Client: My target is a nickel/cobalt transporter regulator from Rhodospirillales. Where does my 76-residue minibinder sit on it?

Target: MLRFMGHAVLAAALLLAPASASATESFVDGLEDVPLMVGLDPLPDRSVVFDKPNGRIVESYAAGAVRRAEVVRFYDTTMPQLGWTGRSPAYRREGEVLRIGFEGRDGDLVVRFSLSPR

Starting binder: GRRVIRDLLDELADKIREVEDRNVRRVFELYREFLREQARRIDDDDDDALRELIEYLRDFRDDIDGYLREARRARQ

Computed backbone of the complex, before any changes:
């Protein structure tokens, strides 16, 4: 069974179509249970999904003209509502850890979403 | 059992260093660490759990080998 890039390949194919039409219900690439904050756009070329029977690992990136504090506030507010515990930079649920990191500066941020089993 | 696991984890580390794409390498590093932590939690007398972990390690090695072959082909 194709295991290492099947999901990423499918996501890339969808993005070649008019993907912006489907962006109104946005989730982090490879994380259908984690919403993407409004103001961030996915960077699929940098995103990797590695899904195995005993655990999934996702490294996804999104970018936007947003502030770090806005991103922190959004996910600290949103993740508990979705059953996650903890706060920036790490959230936990059911043996998974989601870590959120930053590159760049306020107003021109890249946000890294790193999910791993734990 | 544990010698095989240690040898596989070492082999995986070597192969992961060959991965050129930084994001793929990081993902493989995270999964290797996950398997290493699983190994620490398995009781030495739990032969079925050790055997299952060895199967995960070998499957992961196959995944990395396949990835490296495709990456080399794409560079030609």
């Amino acid at each position: 069974m194709l295991r290492f890039m099947g999901h990423a390949v499918l996501a890339a194919a969808l993005l070649l179509a008019p993907a912006s039409a489907s962006a109104t219900e946005s989730f982090v690439d490879g994380l259908e249970d984690v919403p993407l904050m409004v103001g961030l756009d996915p960077l699929p070329d940098r995103s990797v999904v590695f899904d195995k029977p005993n655990g999934r690992i996702v490294e996804s990136y999104a970018a936007g003209a947003v502030r770090r504090a806005e991103v922190v506030r959004f996910y600290d507010t949103t993740m508990p509502q979705l059953g996650w515990t903890g706060r920036s930079p790490a959230y936990r649920r059911e043996g998974e850890v989601l870590r959120i990191g930053f590159e760049g500066r306020d107003g021109d941020l890249v946000v890294r979403f790193s999910l791993s089993p734990r | 059992g544990r010698r095989v696991i240690r040898d596989l984890l070492d082999e995986l580390a070597d192969k992961i260093r060959e991965v050129e794409d930084r994001n793929v390498r990081r993902v493989f590093e995270l999964y290797r660490e996950f398997l290493r932590e699983q190994a620490r939690r398995i009781d030495d007398d739990d032969d079925d759990a050790l055997r299952e972990l060895i199967e995960y390690l070998r499957d992961f090695r196959d995944d990395i080998d396949g990835y490296l072959r495709e990456a080399r082909r794409a560079r030609q």

Consultant: Its second and third helices lie across the target's strands and adjoining loops, where hydrophobic Val48, Phe50 and Ile57 are bordered by Lys52, Asn54 and Glu59. All structures and outcomes here are computed, with nothing measured experimentally.

Client: Binder Tyr56, in helix 3, rests against target Asn54. What does Y56N do to binding?

Consultant: Predicted binding weakens. Asn56 only grazes target Asn54, probably lacking the ring's reach. Only improvements carry forward, so the start remains the best design so far.

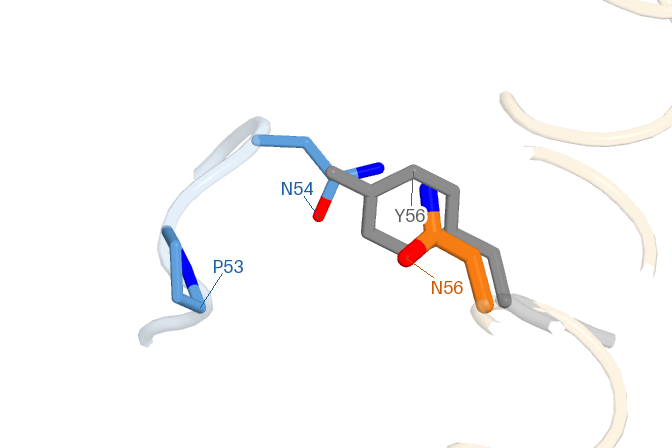
Y56N beside target Pro53 and Asn54, with the old side chain gray, the new one orange and target residues blue. Only one of the repeated predictions is pictured each time, with dashes for its possible hydrogen bonds; the text follows the consensus of the predictions, so the two can differ.

Client: R36A+Y56E replaces that same tyrosine and binder Arg36, which has no stable target contact. Does it hurt or help?

Consultant: It hurts predicted binding badly. Binder Glu56 forms a salt bridge with target Lys52, but binder positions 31 and 56 both stop packing against target Asn54. That may be a poor trade, though R36A could contribute.

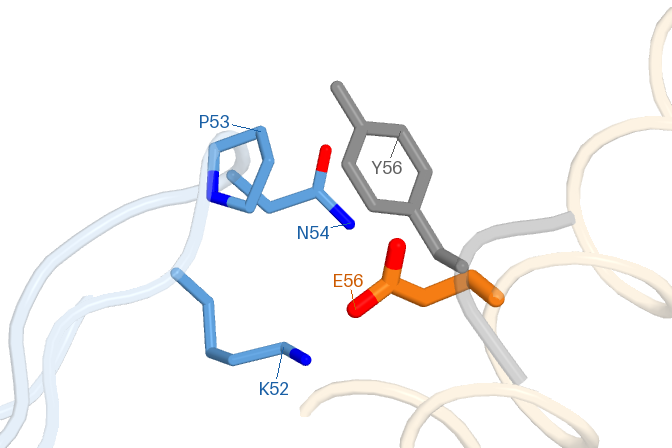
Y56E with target Lys52, Pro53 and Asn54.

Client: Binder Phe34, in helix 2, touches target Asn54 and Pro117. Would ordering F34A give me a better binder?

Consultant: No, a worse one is predicted. Alanine reaches only the proline, suggesting that the ring usefully spans both target loops.

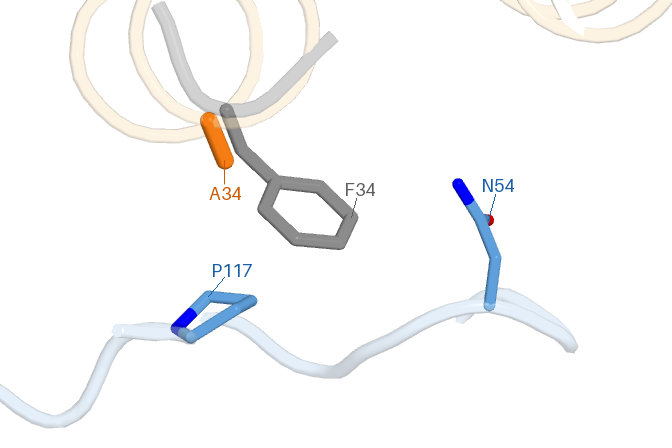
F34A with target Asn54 and Pro117.

Client: Binder Asn23 hydrogen-bonds to target Tyr61 and the Arg46 backbone. Binder Tyr31 contacts target Phe50, Lys52 and Ile57 and hydrogen-bonds to Asn54. Does N23F+Y31T weaken or strengthen association?

Consultant: It greatly weakens predicted association, leaving no reliable placement for the binder. Losing the central tyrosine is a plausible cause, but neither mutation is isolated.

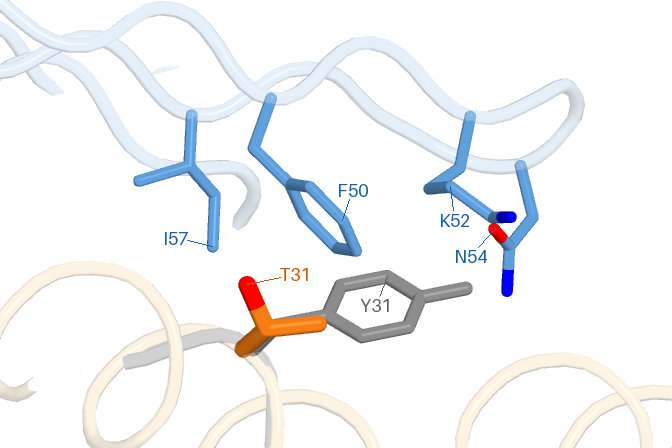
Y31T, overlaid on the earlier design's pose, with target Phe50, Lys52, Asn54 and Ile57.

Client: In helix 3, Phe60 meets target Phe50, while binder Asp62 has no steady partner. Is F60Y+D62E an improvement or a regression?

Consultant: A large predicted regression. The new ring still meets target Phe50, but binder Asn23 loses its hydrogen bonds. A hydroxyl may suit this greasy patch poorly, though D62E could also matter.

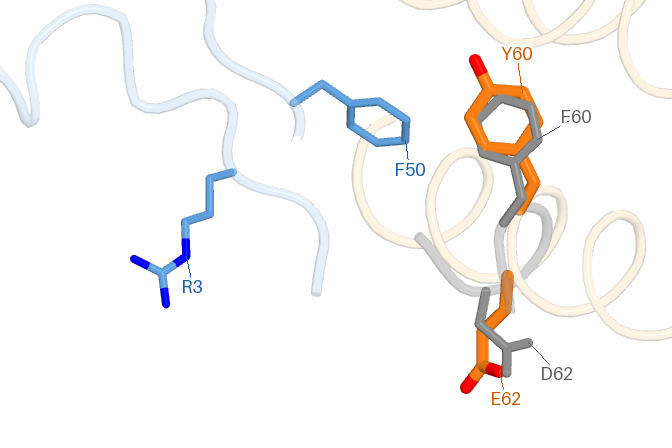
F60Y+D62E with target Arg3 and Phe50.

Client: Binder Phe28 also leans on target Phe50. How does F28Y+F34H, which replaces the loop-spanning ring too, affect binding?

Consultant: Modelled binding becomes much weaker. Tyr28 keeps its contact, and binder His34 touches target Pro117 and hydrogen-bonds to the Asn54 backbone. Both rings are more polar, so burying either may cost more.

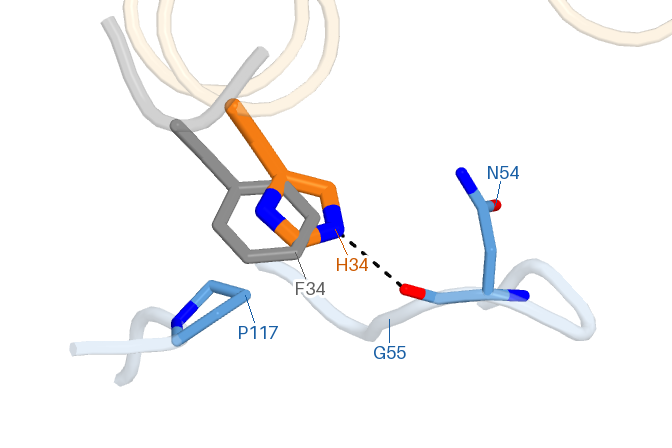
F34H with target Asn54, Gly55 and Pro117.

Client: Y31N+Y56I removes both binder tyrosines touching target Asn54. Does that hurt or help?

Consultant: It hurts severely in the prediction, and the binder's position becomes uncertain. Lost aromatic surface is a likely reason, with each mutation's share unknown.

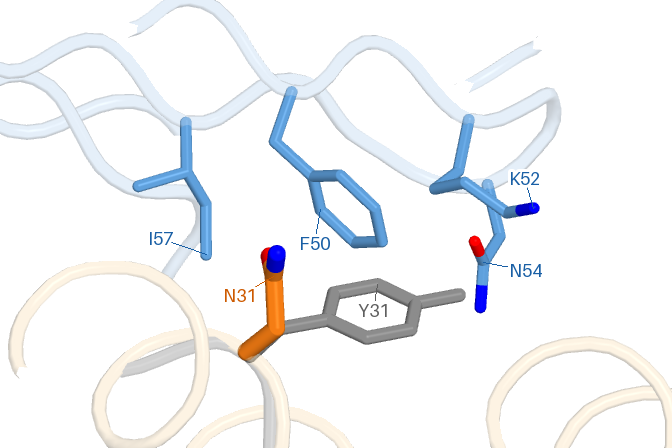
Y31N, overlaid on the earlier design's pose, with target Phe50, Lys52, Asn54 and Ile57.

Client: Arg75, near the binder's end, makes no lasting target contact. Would R75A give me a better binder?

Consultant: No, an equivalent one is expected. Alanine makes no contact either, and the mutation is not kept.

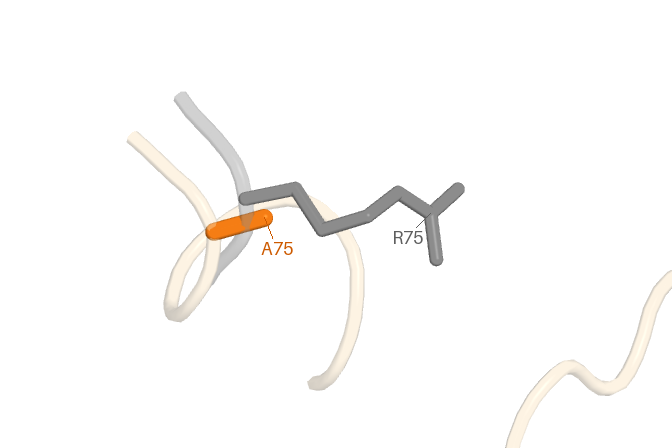
R75A, with no target residue close enough to draw.

Client: Binder Leu30 sits against target Ile57. Does L30Y+Y56Q, again replacing the tyrosine by target Asn54, weaken or strengthen association?

Consultant: It sharply weakens computed association. Binder Tyr30 still touches target Ile57, and binder Gln56 hydrogen-bonds to target Asn54. That bond may not repay the lost ring, or Tyr30 may fit poorly.

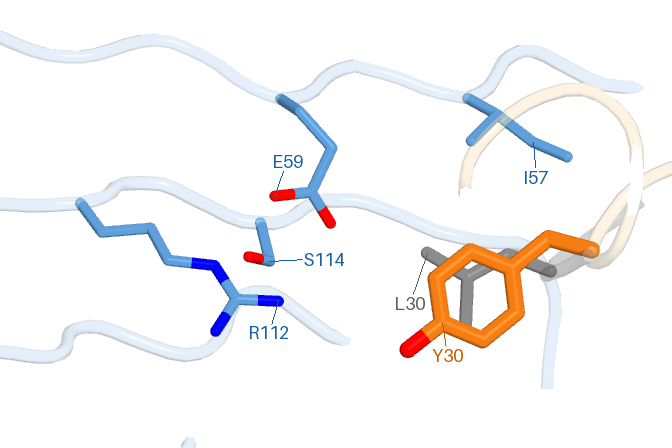
L30Y with target Ile57, Glu59, Arg112 and Ser114.

Client: F34Y+Y56Q changes two rings that contact target Asn54. Is this candidate an improvement or a regression?

Consultant: A predicted regression. Binder Tyr34 retains only target Pro117, and the glutamine hardly reaches target Asn54. Thinner packing around that loop, from either mutation, may explain it.

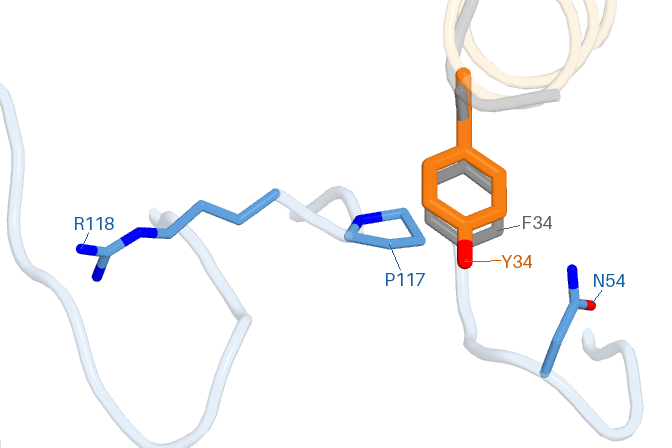
F34Y with target Asn54, Pro117 and Arg118.

Client: Binder Val24 touches target Val48, and binder Asp59 forms a salt bridge with target Lys52. What follows from V24W+D59W?

Consultant: Weaker predicted binding. Trp24 keeps the valine's partner, while Trp59 finds no steady one. The missing salt bridge or the added bulk could be responsible.

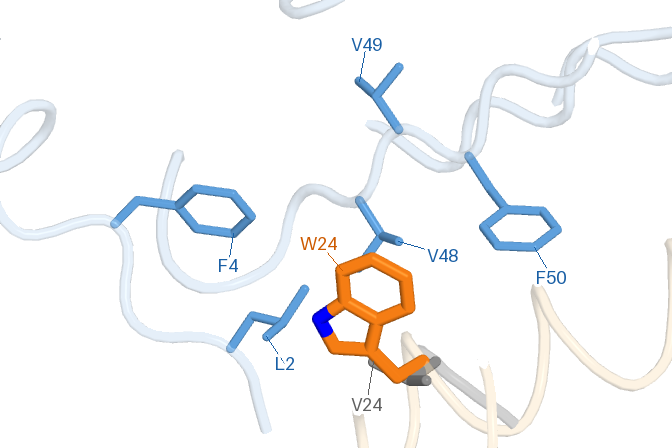
V24W with target Leu2, Phe4, Val48, Val49 and Phe50.

Client: Binder Arg26, in helix 2, forms a salt bridge with target Glu59 but lies near target Arg112. Does R26V hurt or help?

Consultant: It helps predicted binding. Valine still packs against target Glu59, now joined by binder Leu30, while binder Asn23 trades its bond to target Tyr61 for packing against Arg46. Relieving repulsion between the arginines may outweigh losing the bridge. This becomes the best design so far.

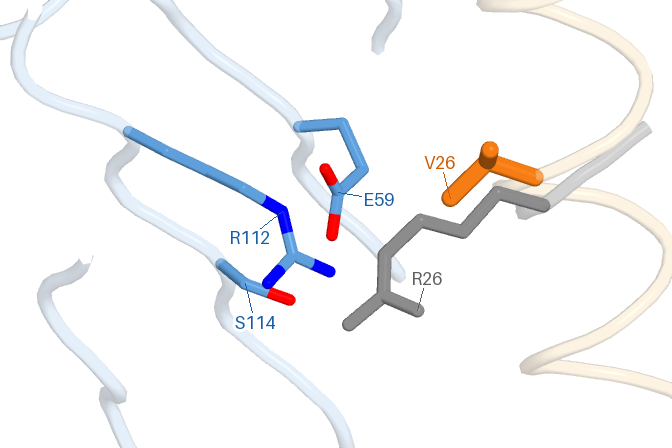
R26V with target Glu59, Arg112 and Ser114.

Client: With R26V kept, binder Tyr56 still rests on target Asn54. Would ordering Y56F get me a better binder?

Consultant: No, it is predicted to be equivalent, so tyrosine stays. Phenylalanine preserves the contact, suggesting that the ring matters more than the hydroxyl.

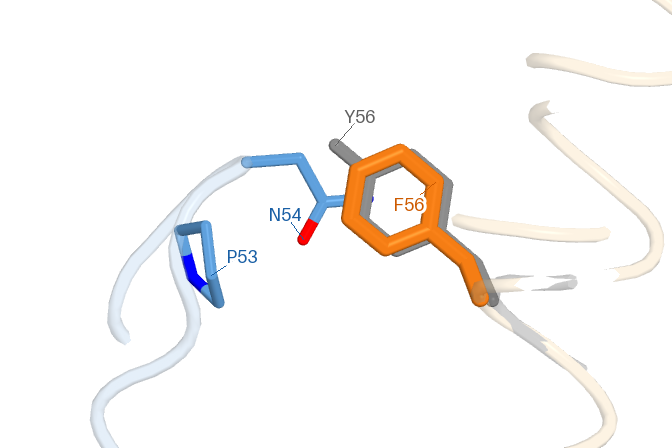
Y56F with target Pro53 and Asn54.

Client: Binder Leu30 now touches target Ile57 and Glu59, while binder Tyr67, in helix 3, has no regular partner. Does L30M+Y67F weaken or strengthen association?

Consultant: It strengthens modelled association. Met30 keeps both partners and binder Phe67 reaches target Leu2, although binder Val26 slips off target Glu59. Methionine's flexibility or the new hydrophobic contact could be responsible. Both mutations join R26V.

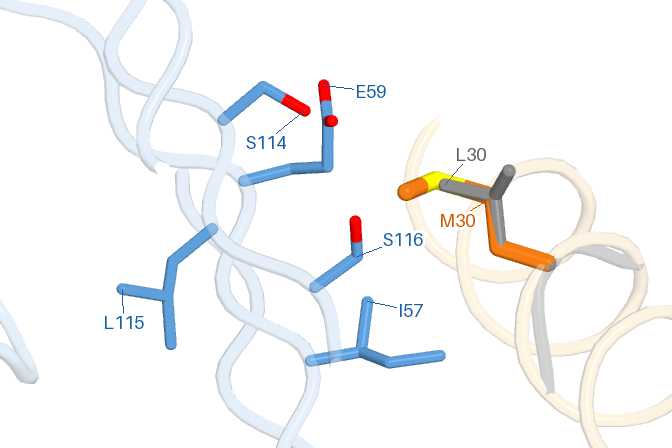
L30M, with the old binder overlaid on the new pose, beside target Ile57, Glu59, Ser114, Leu115 and Ser116.

Client: F34D replaces the ring between target Asn54 and Pro117. Is it an improvement or a regression against the best design so far?

Consultant: A large predicted regression, with no dependable bound arrangement. A short, charged side chain probably sacrifices packing and resists burial.

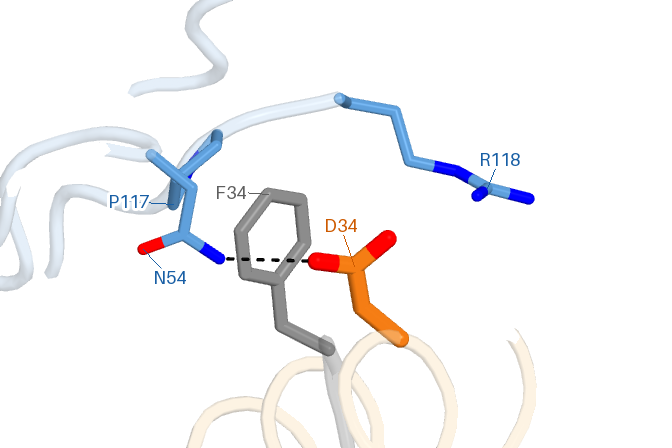
F34D with target Asn54, Pro117 and Arg118.

Client: Glu20 and Asp21, in a binder loop, make no steady target contacts. What does E20R+D21V do to binding?

Consultant: Predicted binding is essentially unchanged, so neither is kept. Neither new residue engages the target. Binder Phe67 leaves target Leu2, hinting that this contact matters little.

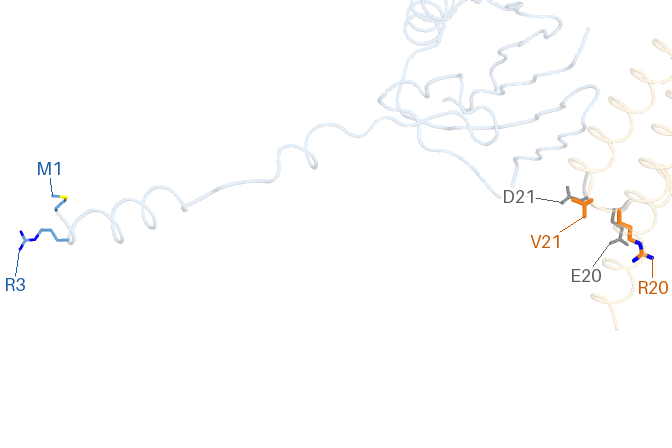
E20R+D21V with target Met1 and Arg3.

Client: Returning to binder Tyr56 against target Asn54, does Y56R hurt or help?

Consultant: It hurts predicted binding greatly. Arginine still touches target Asn54, so contacts alone don't explain the drop. Positive charge near target Lys52 may compound the ring's loss.

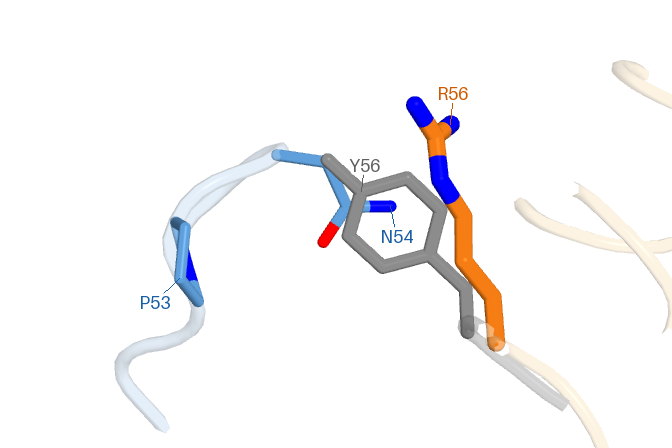
Y56R with target Pro53 and Asn54.

Client: Binder Asn23 now lies against target Arg46, and binder Phe67 against target Leu2. Would N23T+F67V give me a better binder?

Consultant: Yes, a better one is predicted, and both mutations stay. Binder Thr23 hydrogen-bonds to the target's Arg46 backbone and packs against its Arg46, Val48 and Glu59. Binder Val67 has no steady contact, and binder Val24 and Met30 lose target Val48 and Glu59, respectively. Threonine's combination of hydroxyl and methyl plausibly helps, but its effect is not isolated.

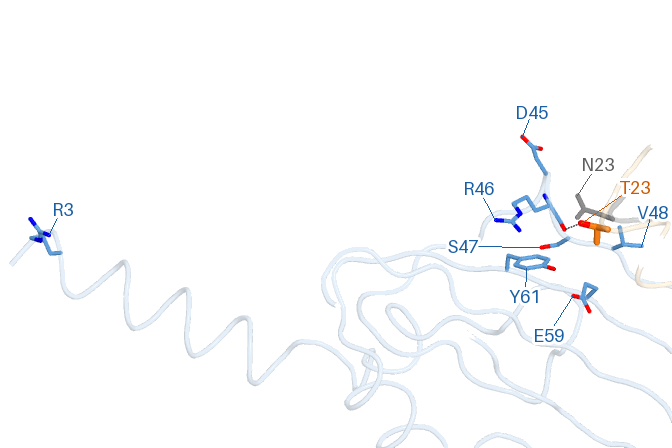
N23T with target Arg3, Asp45, Arg46, Ser47, Val48, Glu59 and Tyr61.

Client: Which design is best overall?

Consultant: The one carrying N23T+R26V+L30M+Y67V, predicted to bind far better than the start.

Final binder: GRRVIRDLLDELADKIREVEDRTVRVVFEMYREFLREQARRIDDDDDDALRELIEYLRDFRDDIDGVLREARRARQ

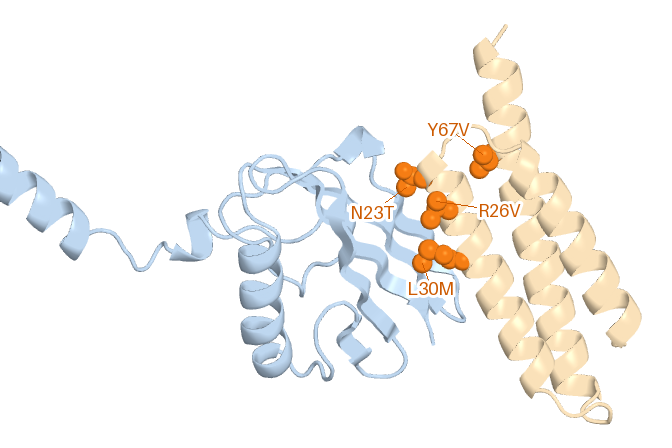
The final complex, with the target pale blue, the binder pale orange and side chains that differ from the start as orange spheres.

Client: So what does this target want from a binder?

Consultant: The predictions favor a hydrophobic core with aromatic edges. Binder Val27, Phe28, Tyr31 and Phe60 surround target Phe50, though none is changed alone. The clearest preferences are at the target's Asn54 loop: phenylalanine at binder position 34, and tyrosine or phenylalanine at 56. Binder Asp59 and Asp63 supply negative charge to target Lys52.

Near target Arg112, the predictions favor uncharged valine over arginine at binder position 26. Binder Thr23 and Met30 appear to suit the site, although each arrives with another mutation. They argue against shrinking or charging the interface rings, and suggest caution about making them more polar, even when a new hydrogen bond appears.